# Reshaping a minibinder against a MarR family regulator

The target is a DNA-binding transcriptional regulator of the MarR family, from Pseudomonadota. The sequence used here may represent just one domain.

Target sequence: MEQAKLLSDTVLAIFRANGRLIAWGDHFAAAQALTSARWQMLGALALAGEPLTAPQIADSMGVSRQGAQKQLNLLFADGLLTRTPNPAHQRSPLYWLSAAGQQCFNEVDSRWRQHALKVAASFAPGELESVQRLLDKLASLHPPEDAKGENDAR

Starting minibinder, 67 residues: QIRTVNSPEFKEFFARVMEGLGDEKTTDTEEKIHDLAFQIFMHYRGDGKSLKDAEEKVLEIVRQFPA

In silico complex, binder last:
């Protein structure tokens, strides 16, 4: 009972932190004409080390496939993405950043790294690692419902 | 810094990628290969991985593209 209450309080704190970081990120990334959502998607592609399908991008970002696809379409229309037919699943194109998209990400990421260096000093050794393990565990215990259909090569 | 496609290091990297492909194709997809190479170059540089491995990764991916 006490542990379940602590879990509930922890989840509420995660939701509050997410809301604040999204709003902050919208203001931070505006200099590169980005929102937090667009910045996160560029980051998911930049850090993947390989082209990704829309379902893979959605999973990486923790968002719905429909939400990810909508944002992909907007970014593609703006010239920030490239795509090619997927030899394994022709209905699921592979995406990566265009040169313009990568340069846009490089600019906001450089500013972020400077900011992160300053803020990271506020955390105790091991604190961020412990939080990452907790968040990964919570996510693994609560898979998205639509992920069950993805194995049917949608 | 090496944040743009105009850096000498990236230009040399892309030249090696295109040399590795030779005449295998796909001049109509060179813009796509260029964009992929830049993303993989930035990714491997950011992770401290070798650019030789980055070159091999780009070639591996491109060889899966439709002709």
């Amino acid at each position: 009972m006490e542990q379940a209450k602590l879990l509930s309080d922890t989840v509420l704190a995660i939701f509050r932190a997410n809301g604040r970081l999204i709003a902050w990120g919208d203001h931070f990334a505006a200099a590169q004409a980005l929102t937090s959502a667009r910045w996160q998607m560029l980051g998911a592609l930049a850090l993947a080390g390989e082209p990704l399908t829309a379902p893979q991008i959605a999973d990486s970002m923790g968002v719905s496939r429909q939400g990810a696809q909508k944002q992909l379409n907007l970014l593609f229309a703006d010239g920030l993405l490239t795509r090619t037919p997927n030899p394994a699943h022709q209905r699921s194109p592979l995406y990566w950043l265009s040169a313009a998209g990568q340069q846009c990400f490089n600019e906001v990421d450089s500013r972020w790294r400077q900011h992160a260096l300053k803020v990271a000093a506020s955390f105790a050794p091991g604190e961020l690692e412990s939080v990452q393990r907790l968040l990964d565990k919570l996510a693994s215990l609560h898979p998205p419902e639509d992920a069950k259909g993805e194995n049917d090569a949608r | 810094q090496i944040r743009t496609v105009n850096s000498p290091e990236f230009k040399e990297f892309f030249a090696r990628v295109m040399e590795g492909l030779g005449d295998e194709k796909t001049t109509d997809t060179e813009e796509k290969i260029h964009d992929l190479a830049f993303q993989i170059f930035m990714h491997y540089r950011g992770d401290g991985k070798s650019l030789k491995d980055a070159e091999e990764k780009v070639l591996e991916i491109v060889r899966q593209f439709p002709a």

The site on the target includes a helix end and loop from L45 to P51, strands carrying T82, T84 and W96, and a helix running from A99 through R113. The binder meets it mainly through helix 2. All structures and binding effects below are model predictions, so experiments might show something different.

Each mutant is built on the best design so far and compared with it. Edits carry forward only where stated.

## The ends of helix 2, and helix 1

The first edit is K32T. Binder K32, in helix 2, lies against target T82 and W96, hydrogen-bonds to the R83 backbone, and bonds to W96 through its own backbone. If K32T is applied, binding is predicted to fall sharply. The mutant cannot be placed reliably on the target. Short, beta-branched threonine probably lacks lysine's reach and suits the helix less well.

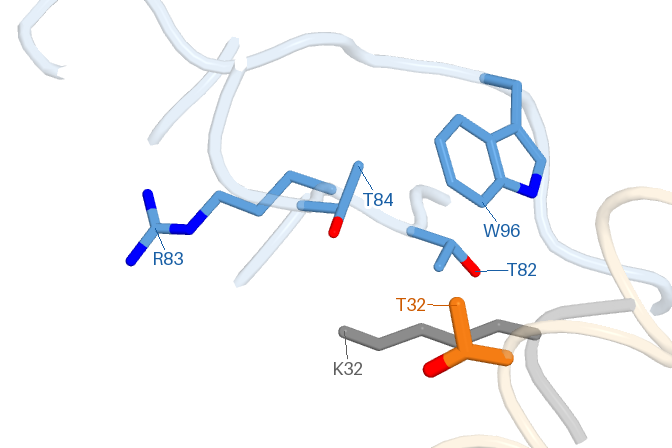
Binder edit K32T beside target T82, R83, T84 and W96, with the old side chain gray, the new one orange and target residues blue. Throughout, dashed lines are the polar contacts of just the one model drawn; a bond that most other predictions lack is treated as absent in the text.

G46R replaces a glycine at the other end of helix 2 that has no lasting target contact. Taken alone, this mutant is expected to bind more tightly than the best design so far. The arginine rests against target L47 and R113 and forms a salt bridge with D109, which plausibly outweighs repulsion from the positive R113. G46R is carried forward.

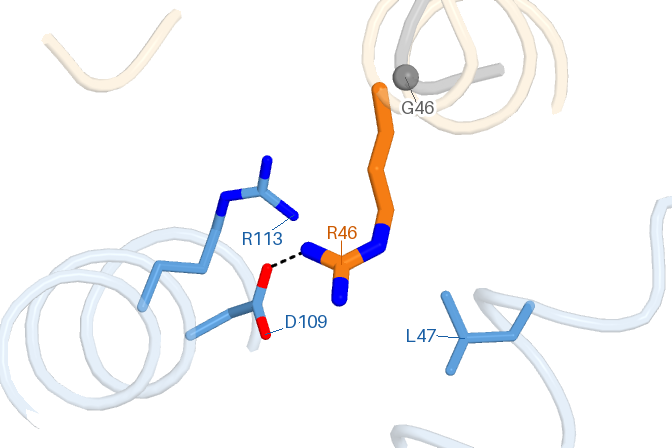
G46R with target L47, D109 and R113.

A15S changes a helix 1 alanine that does not engage the target. Should it be adopted, the target is predicted to be held about equally tightly. Serine finds no partner on the target either, which likely explains the result.

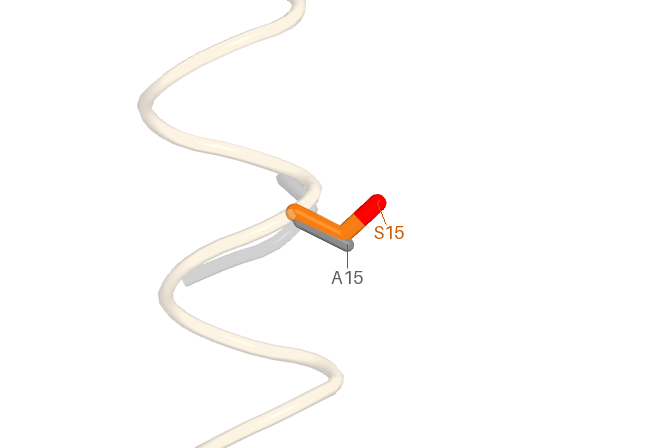
A15S, with no target residue near enough to draw.

## The middle of helix 2

D35V and H43M come together. Binder D35 hydrogen-bonds to target T82 and the A99 backbone and touches S98 and A99, while binder H43 meets target L47 and G49. The prediction flags a large affinity loss. No dependable bound arrangement emerges. Valine's side chain cannot hydrogen-bond, a possible cause, but the pair does not separate the two edits.

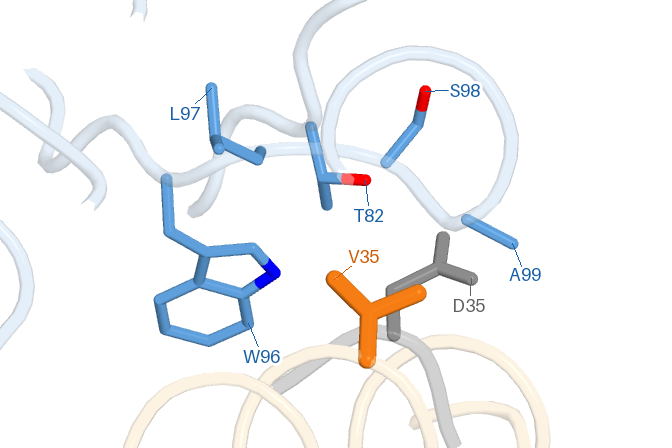
D35V among target T82, S98 and A99.

D35Y changes only that aspartate, beside target T82 and A99. If it is applied, computed binding drops steeply. Again the binder has no reliable placement. Tyrosine is probably too bulky for the spot where aspartate meets the start of the target's helix.

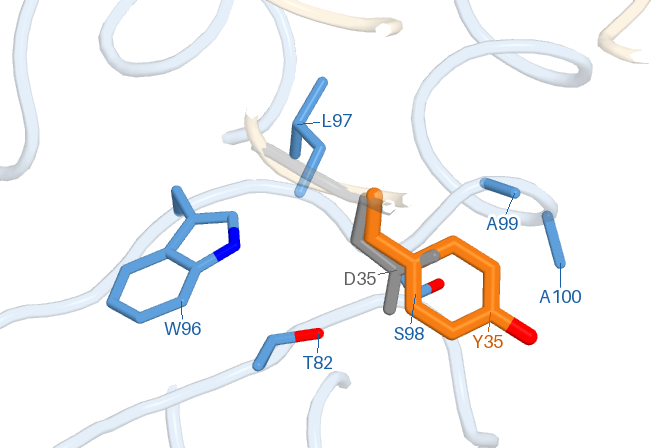
The D35Y mutant laid onto the earlier design's pose, near target T82, S98, A99 and A100.

## The N-terminal loop and helix 2

I2K is paired with K32M. Binder I2 has no steady partner at this stage, while K32 lies across target T82, R83 and W96. Taken as a pair, the edits are expected to leave binding about the same. Binder K2 only grazes target Q103, and binder R3 loses its backbone bond to target N106. Methionine gives up the bond to target R83 but preserves the T82 and W96 contacts, suggesting that a long, unbranched chain matters more here than charge.

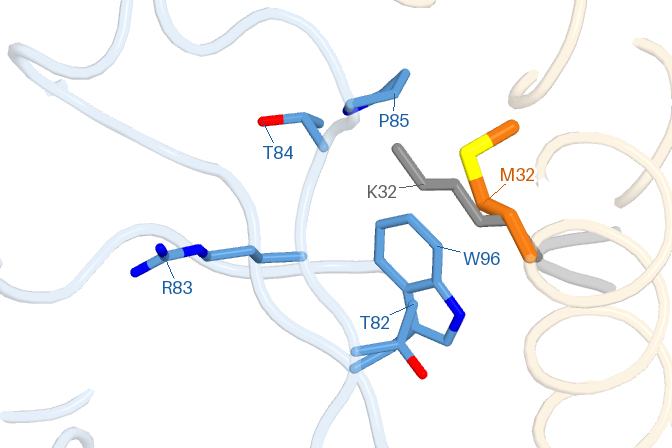
K32M beside target T82, R83 and W96.

R3Y alters the loop residue whose backbone hydrogen-bonds to target N106. Should it be adopted, the modelled hold on the target tightens. Tyrosine makes the same backbone bond, so the contacts do not explain the gain. R3Y is carried forward.

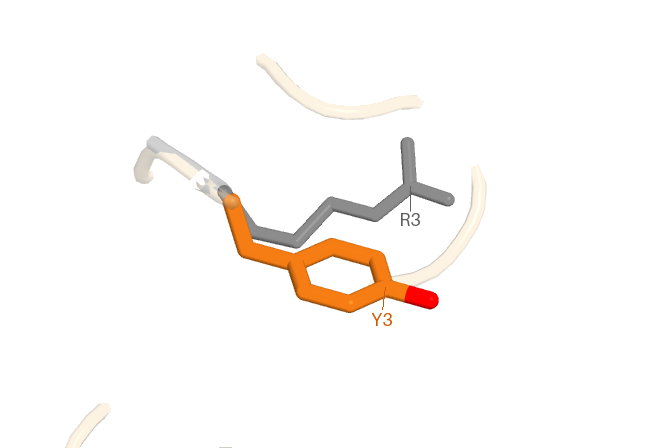
R3Y, with no target residue within drawing distance.

## Facing the target's loops and strands

H43L replaces the histidine lying against target L47 and G49. The forecast for this edit is little change in affinity. Leucine touches only L47, and binder K57 loses its salt bridge to target E50. The lost contacts appear dispensable.

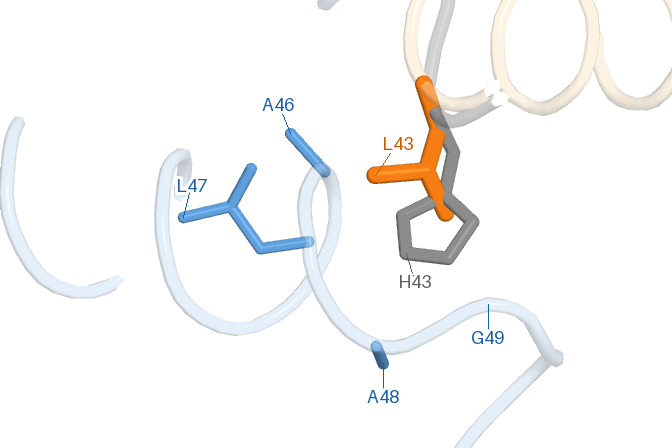
H43L near target A46, L47, A48 and G49.

The next mutant combines D28L and H43K. Binder D28, in a loop, hydrogen-bonds to target T84, while H43 still meets target L47 and G49. If both edits are applied, predicted binding rises greatly. The leucine settles against target T84 and W96, and the lysine keeps histidine's contacts while adding a hydrogen bond to the target's L47 backbone. Binder F65 gains target P87 and L94, although binder L36 and K57 part from target P51 and E50, respectively. Better hydrophobic cover around W96, the new hydrogen bond, or both could be responsible. Both edits are carried forward.

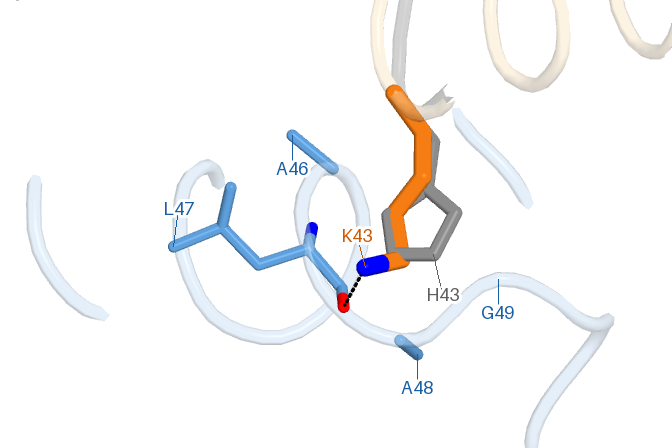
H43K near target A46, L47, A48 and G49.

D35Q comes with Q39I. Binder D35 bonds to target T82 and A99, while binder Q39 bonds to the backbones of target L45 and L97 and touches A46 and L97. Taken together, the edits are predicted to weaken binding. The new glutamine keeps the T82 bond but loses the one to A99, and isoleucine trades hydrogen bonds for packing against target W96, L97 and Q102. Binder K32 also loses its backbone bond to target W96. Disrupted polar contacts are a plausible cause, though neither edit is isolated.

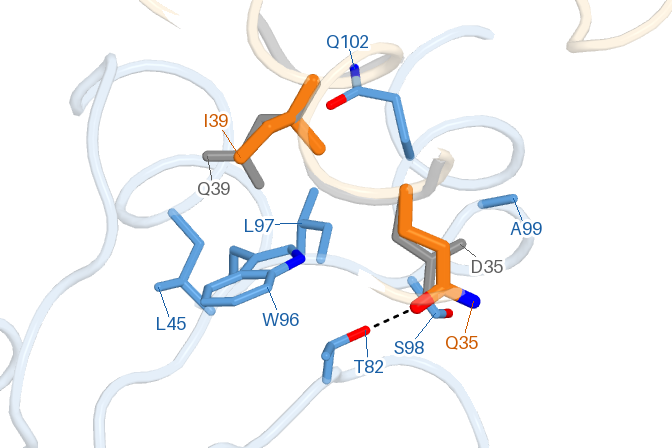
D35Q and Q39I with target L45, T82, W96, L97, A99 and Q102.

## The rim and center of the interface

Y3W enlarges the aromatic residue whose backbone bonds to target N106. Should it be adopted, the target is expected to be held about as tightly. The bond persists, and the larger ring adds no contact.

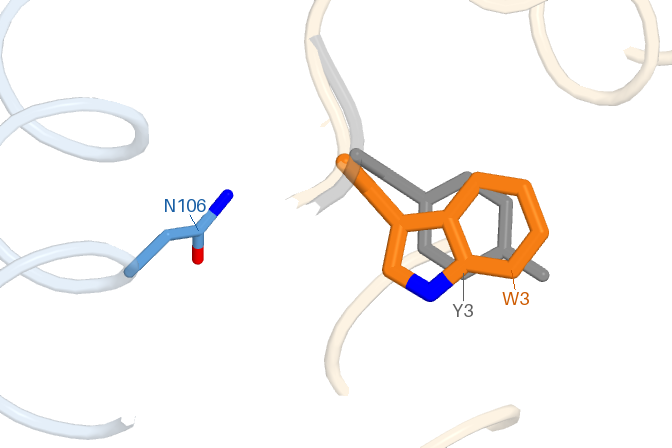
Y3W beside target N106.

L36F and I40V change binder residues that touch target W96 and G49, respectively. The computed verdict is roughly unchanged affinity. Phenylalanine spreads over target E50, P51 and W96, while valine falls out of contact. Binder K57 regains its salt bridge to target E50, and binder F65 leaves target W96. The gains and losses may cancel.

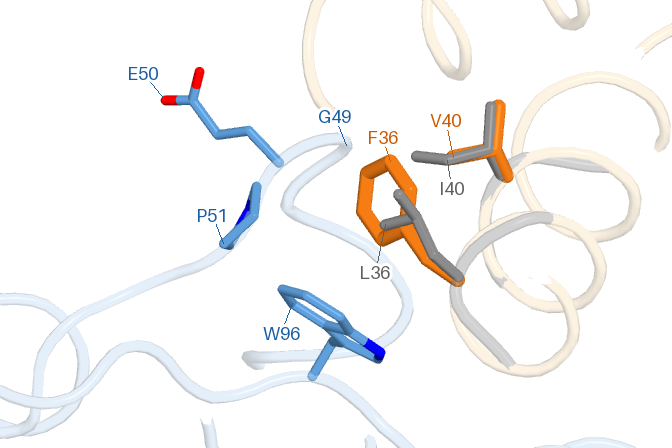
L36F and I40V with target G49, E50, P51 and W96.

Q39S shortens the glutamine that reaches the target backbone at L45 and L97. If it is applied, binding is predicted to stay flat. Serine hydrogen-bonds to target Q102 instead, which may compensate. Binder F65 again slips off target W96.

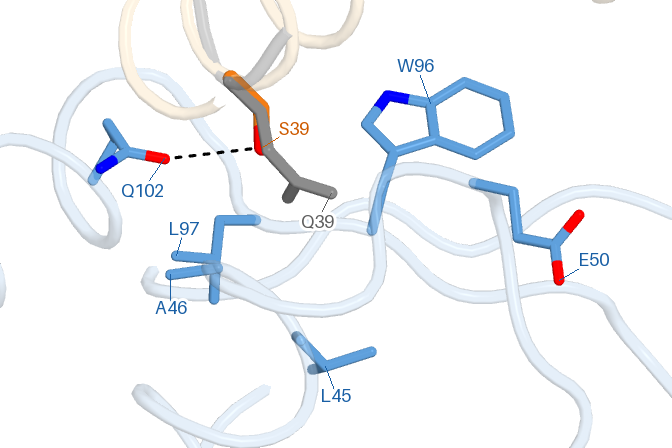
Q39S among target L45, A46, L97 and Q102.

## Around target T82

K32I replaces the lysine that touches target T82 and bonds with R83 and W96. Taken alone, this mutant is expected to bind less tightly than the best design so far. Isoleucine contacts T82 and W96 but makes neither hydrogen bond. Like threonine, and unlike the tolerated methionine, it branches near the backbone, so shape is the likely problem.

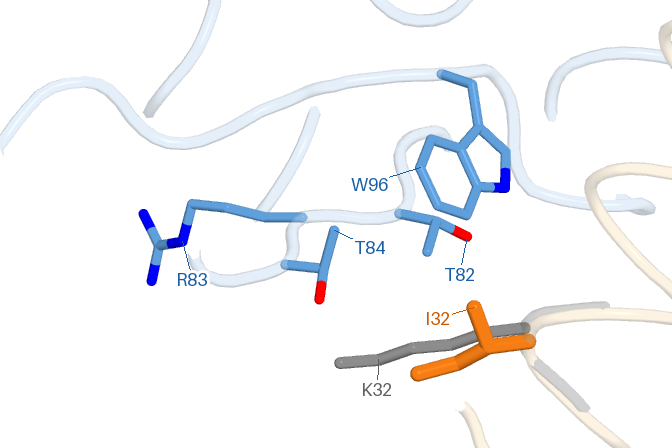
K32I beside target T82, R83, T84 and W96.

K32N and D35V change both binder residues flanking target T82, which also link to target R83, W96 and A99. Should they be adopted, the predicted hold becomes far weaker. Asparagine bonds to target T82 and touches W96, while valine shifts to target L97 and Q102. Binder E31 takes over the bond to target A99, and binder residues 2 to 4 lose contacts. This suggests that the binder slides out of register, though neither edit can be blamed alone.

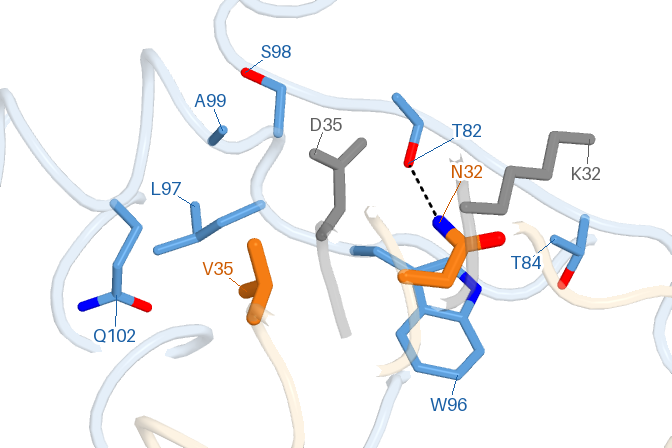
K32N and D35V with target T82, W96, L97, A99 and Q102.

D35N removes the charge from the aspartate that meets target T82, S98 and A99. The prediction flags no real change in affinity. Asparagine reproduces those contacts, hydrogen bonds included, although binder F65 leaves target W96. Size and hydrogen bonding seem to matter more at position 35 than charge.

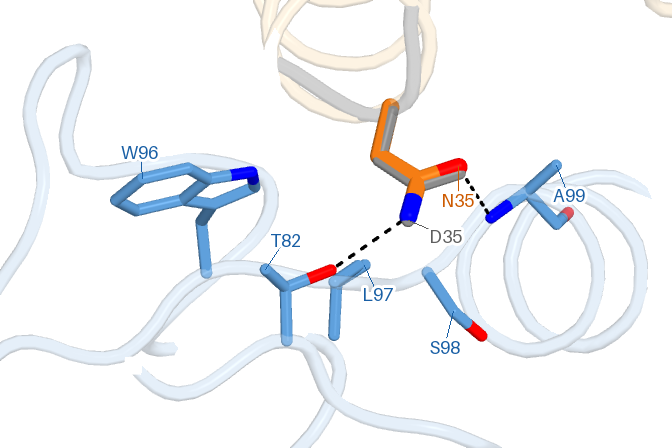
D35N among target T82, S98 and A99.

## Along the target's helices

K43L is paired with Q64E. Binder K43 bonds to the target's L47 backbone and touches L47 and G49, while binder Q64, in helix 3, just brushes target P87. If both are applied, modelled binding stays level. Leucine retains only the packing with L47, glutamate remains peripheral, and binder F65 loses target W96. This hints that D28L supplied much of the earlier joint gain, although that edit is never tested alone.

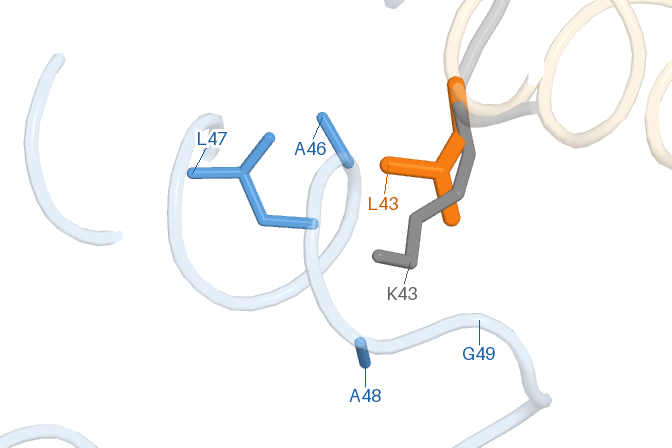
K43L near target A46, L47, A48 and G49.

Q39S and K43L together replace the side chains that bond to the target backbone at L45, L97 and L47. Taken as a whole, this mutant is expected to bind about as tightly as the best design so far. Serine bonds to target Q102 and leucine leans on target L47. Binder Y3, T4 and F65 lose contacts with target N106, Q103 and W96, respectively. Even jointly, the original hydrogen bonds from positions 39 and 43 appear replaceable.

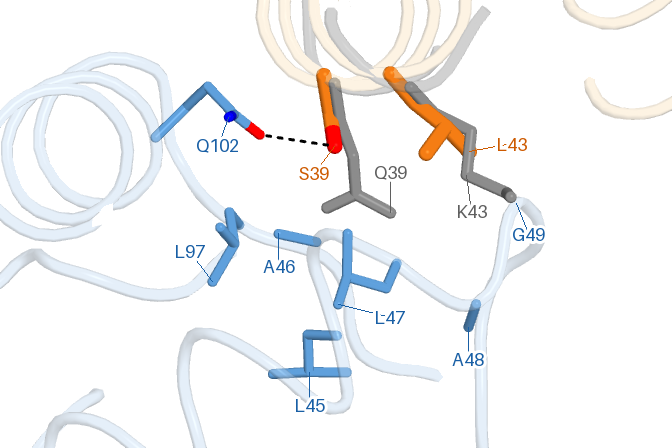
Q39S and K43L with target L45, L47, G49, L97 and Q102.

F38T replaces a helix 2 ring that covers target A99 and Q102. Should it be adopted, the target is predicted to be held more weakly. Threonine reaches only Q102, and binder V5 takes the place of T4 against target Q103. The smaller side chain probably leaves too much of the target's helix uncovered.

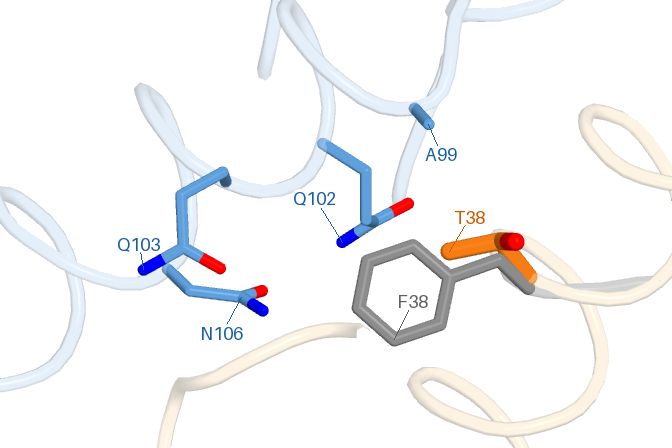
F38T beside target A99, Q102, Q103 and N106.

## The whole interface

The best design overall carries R3Y, D28L, H43K and G46R. It has a confidently modelled interface and is predicted to bind far better than the start.

Final sequence: QIYTVNSPEFKEFFARVMEGLGDEKTTLTEEKIHDLAFQIFMKYRRDGKSLKDAEEKVLEIVRQFPA

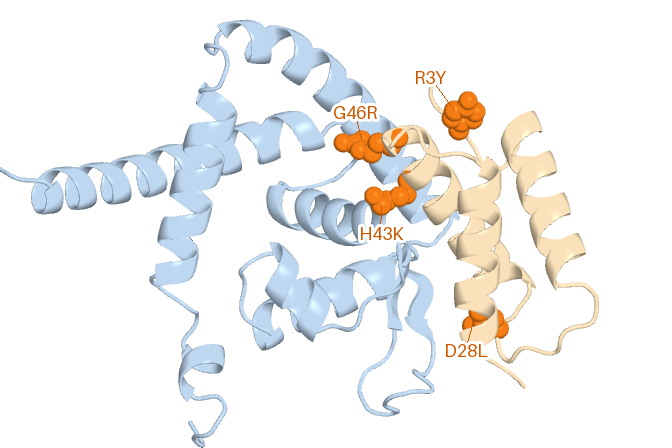
The final complex, with the target pale blue, the binder pale orange and side chains that differ from the start as orange spheres.

Against this target, the predictions favor a binder helix anchored at positions 32, 35 and 38. Position 32 suits a long, unbranched lysine or methionine beside target T82 and W96. Position 35 calls for a compact aspartate or asparagine that bonds to target T82 and the A99 backbone. Position 38 does better with phenylalanine than threonine over target A99 and Q102.

Around that core, the predictions favor arginine at binder position 46, opposite target D109, and an aromatic residue at 3. They also favor leucine at 28 against target T84 and W96, a benefit seen when it arrives with lysine at 43. Binder positions 15, 36, 39, 40, 43 and 64 tolerate some variation. The changes to avoid are beta-branched residues at 32, bulky or nonpolar ones at 35, and a small side chain at 38.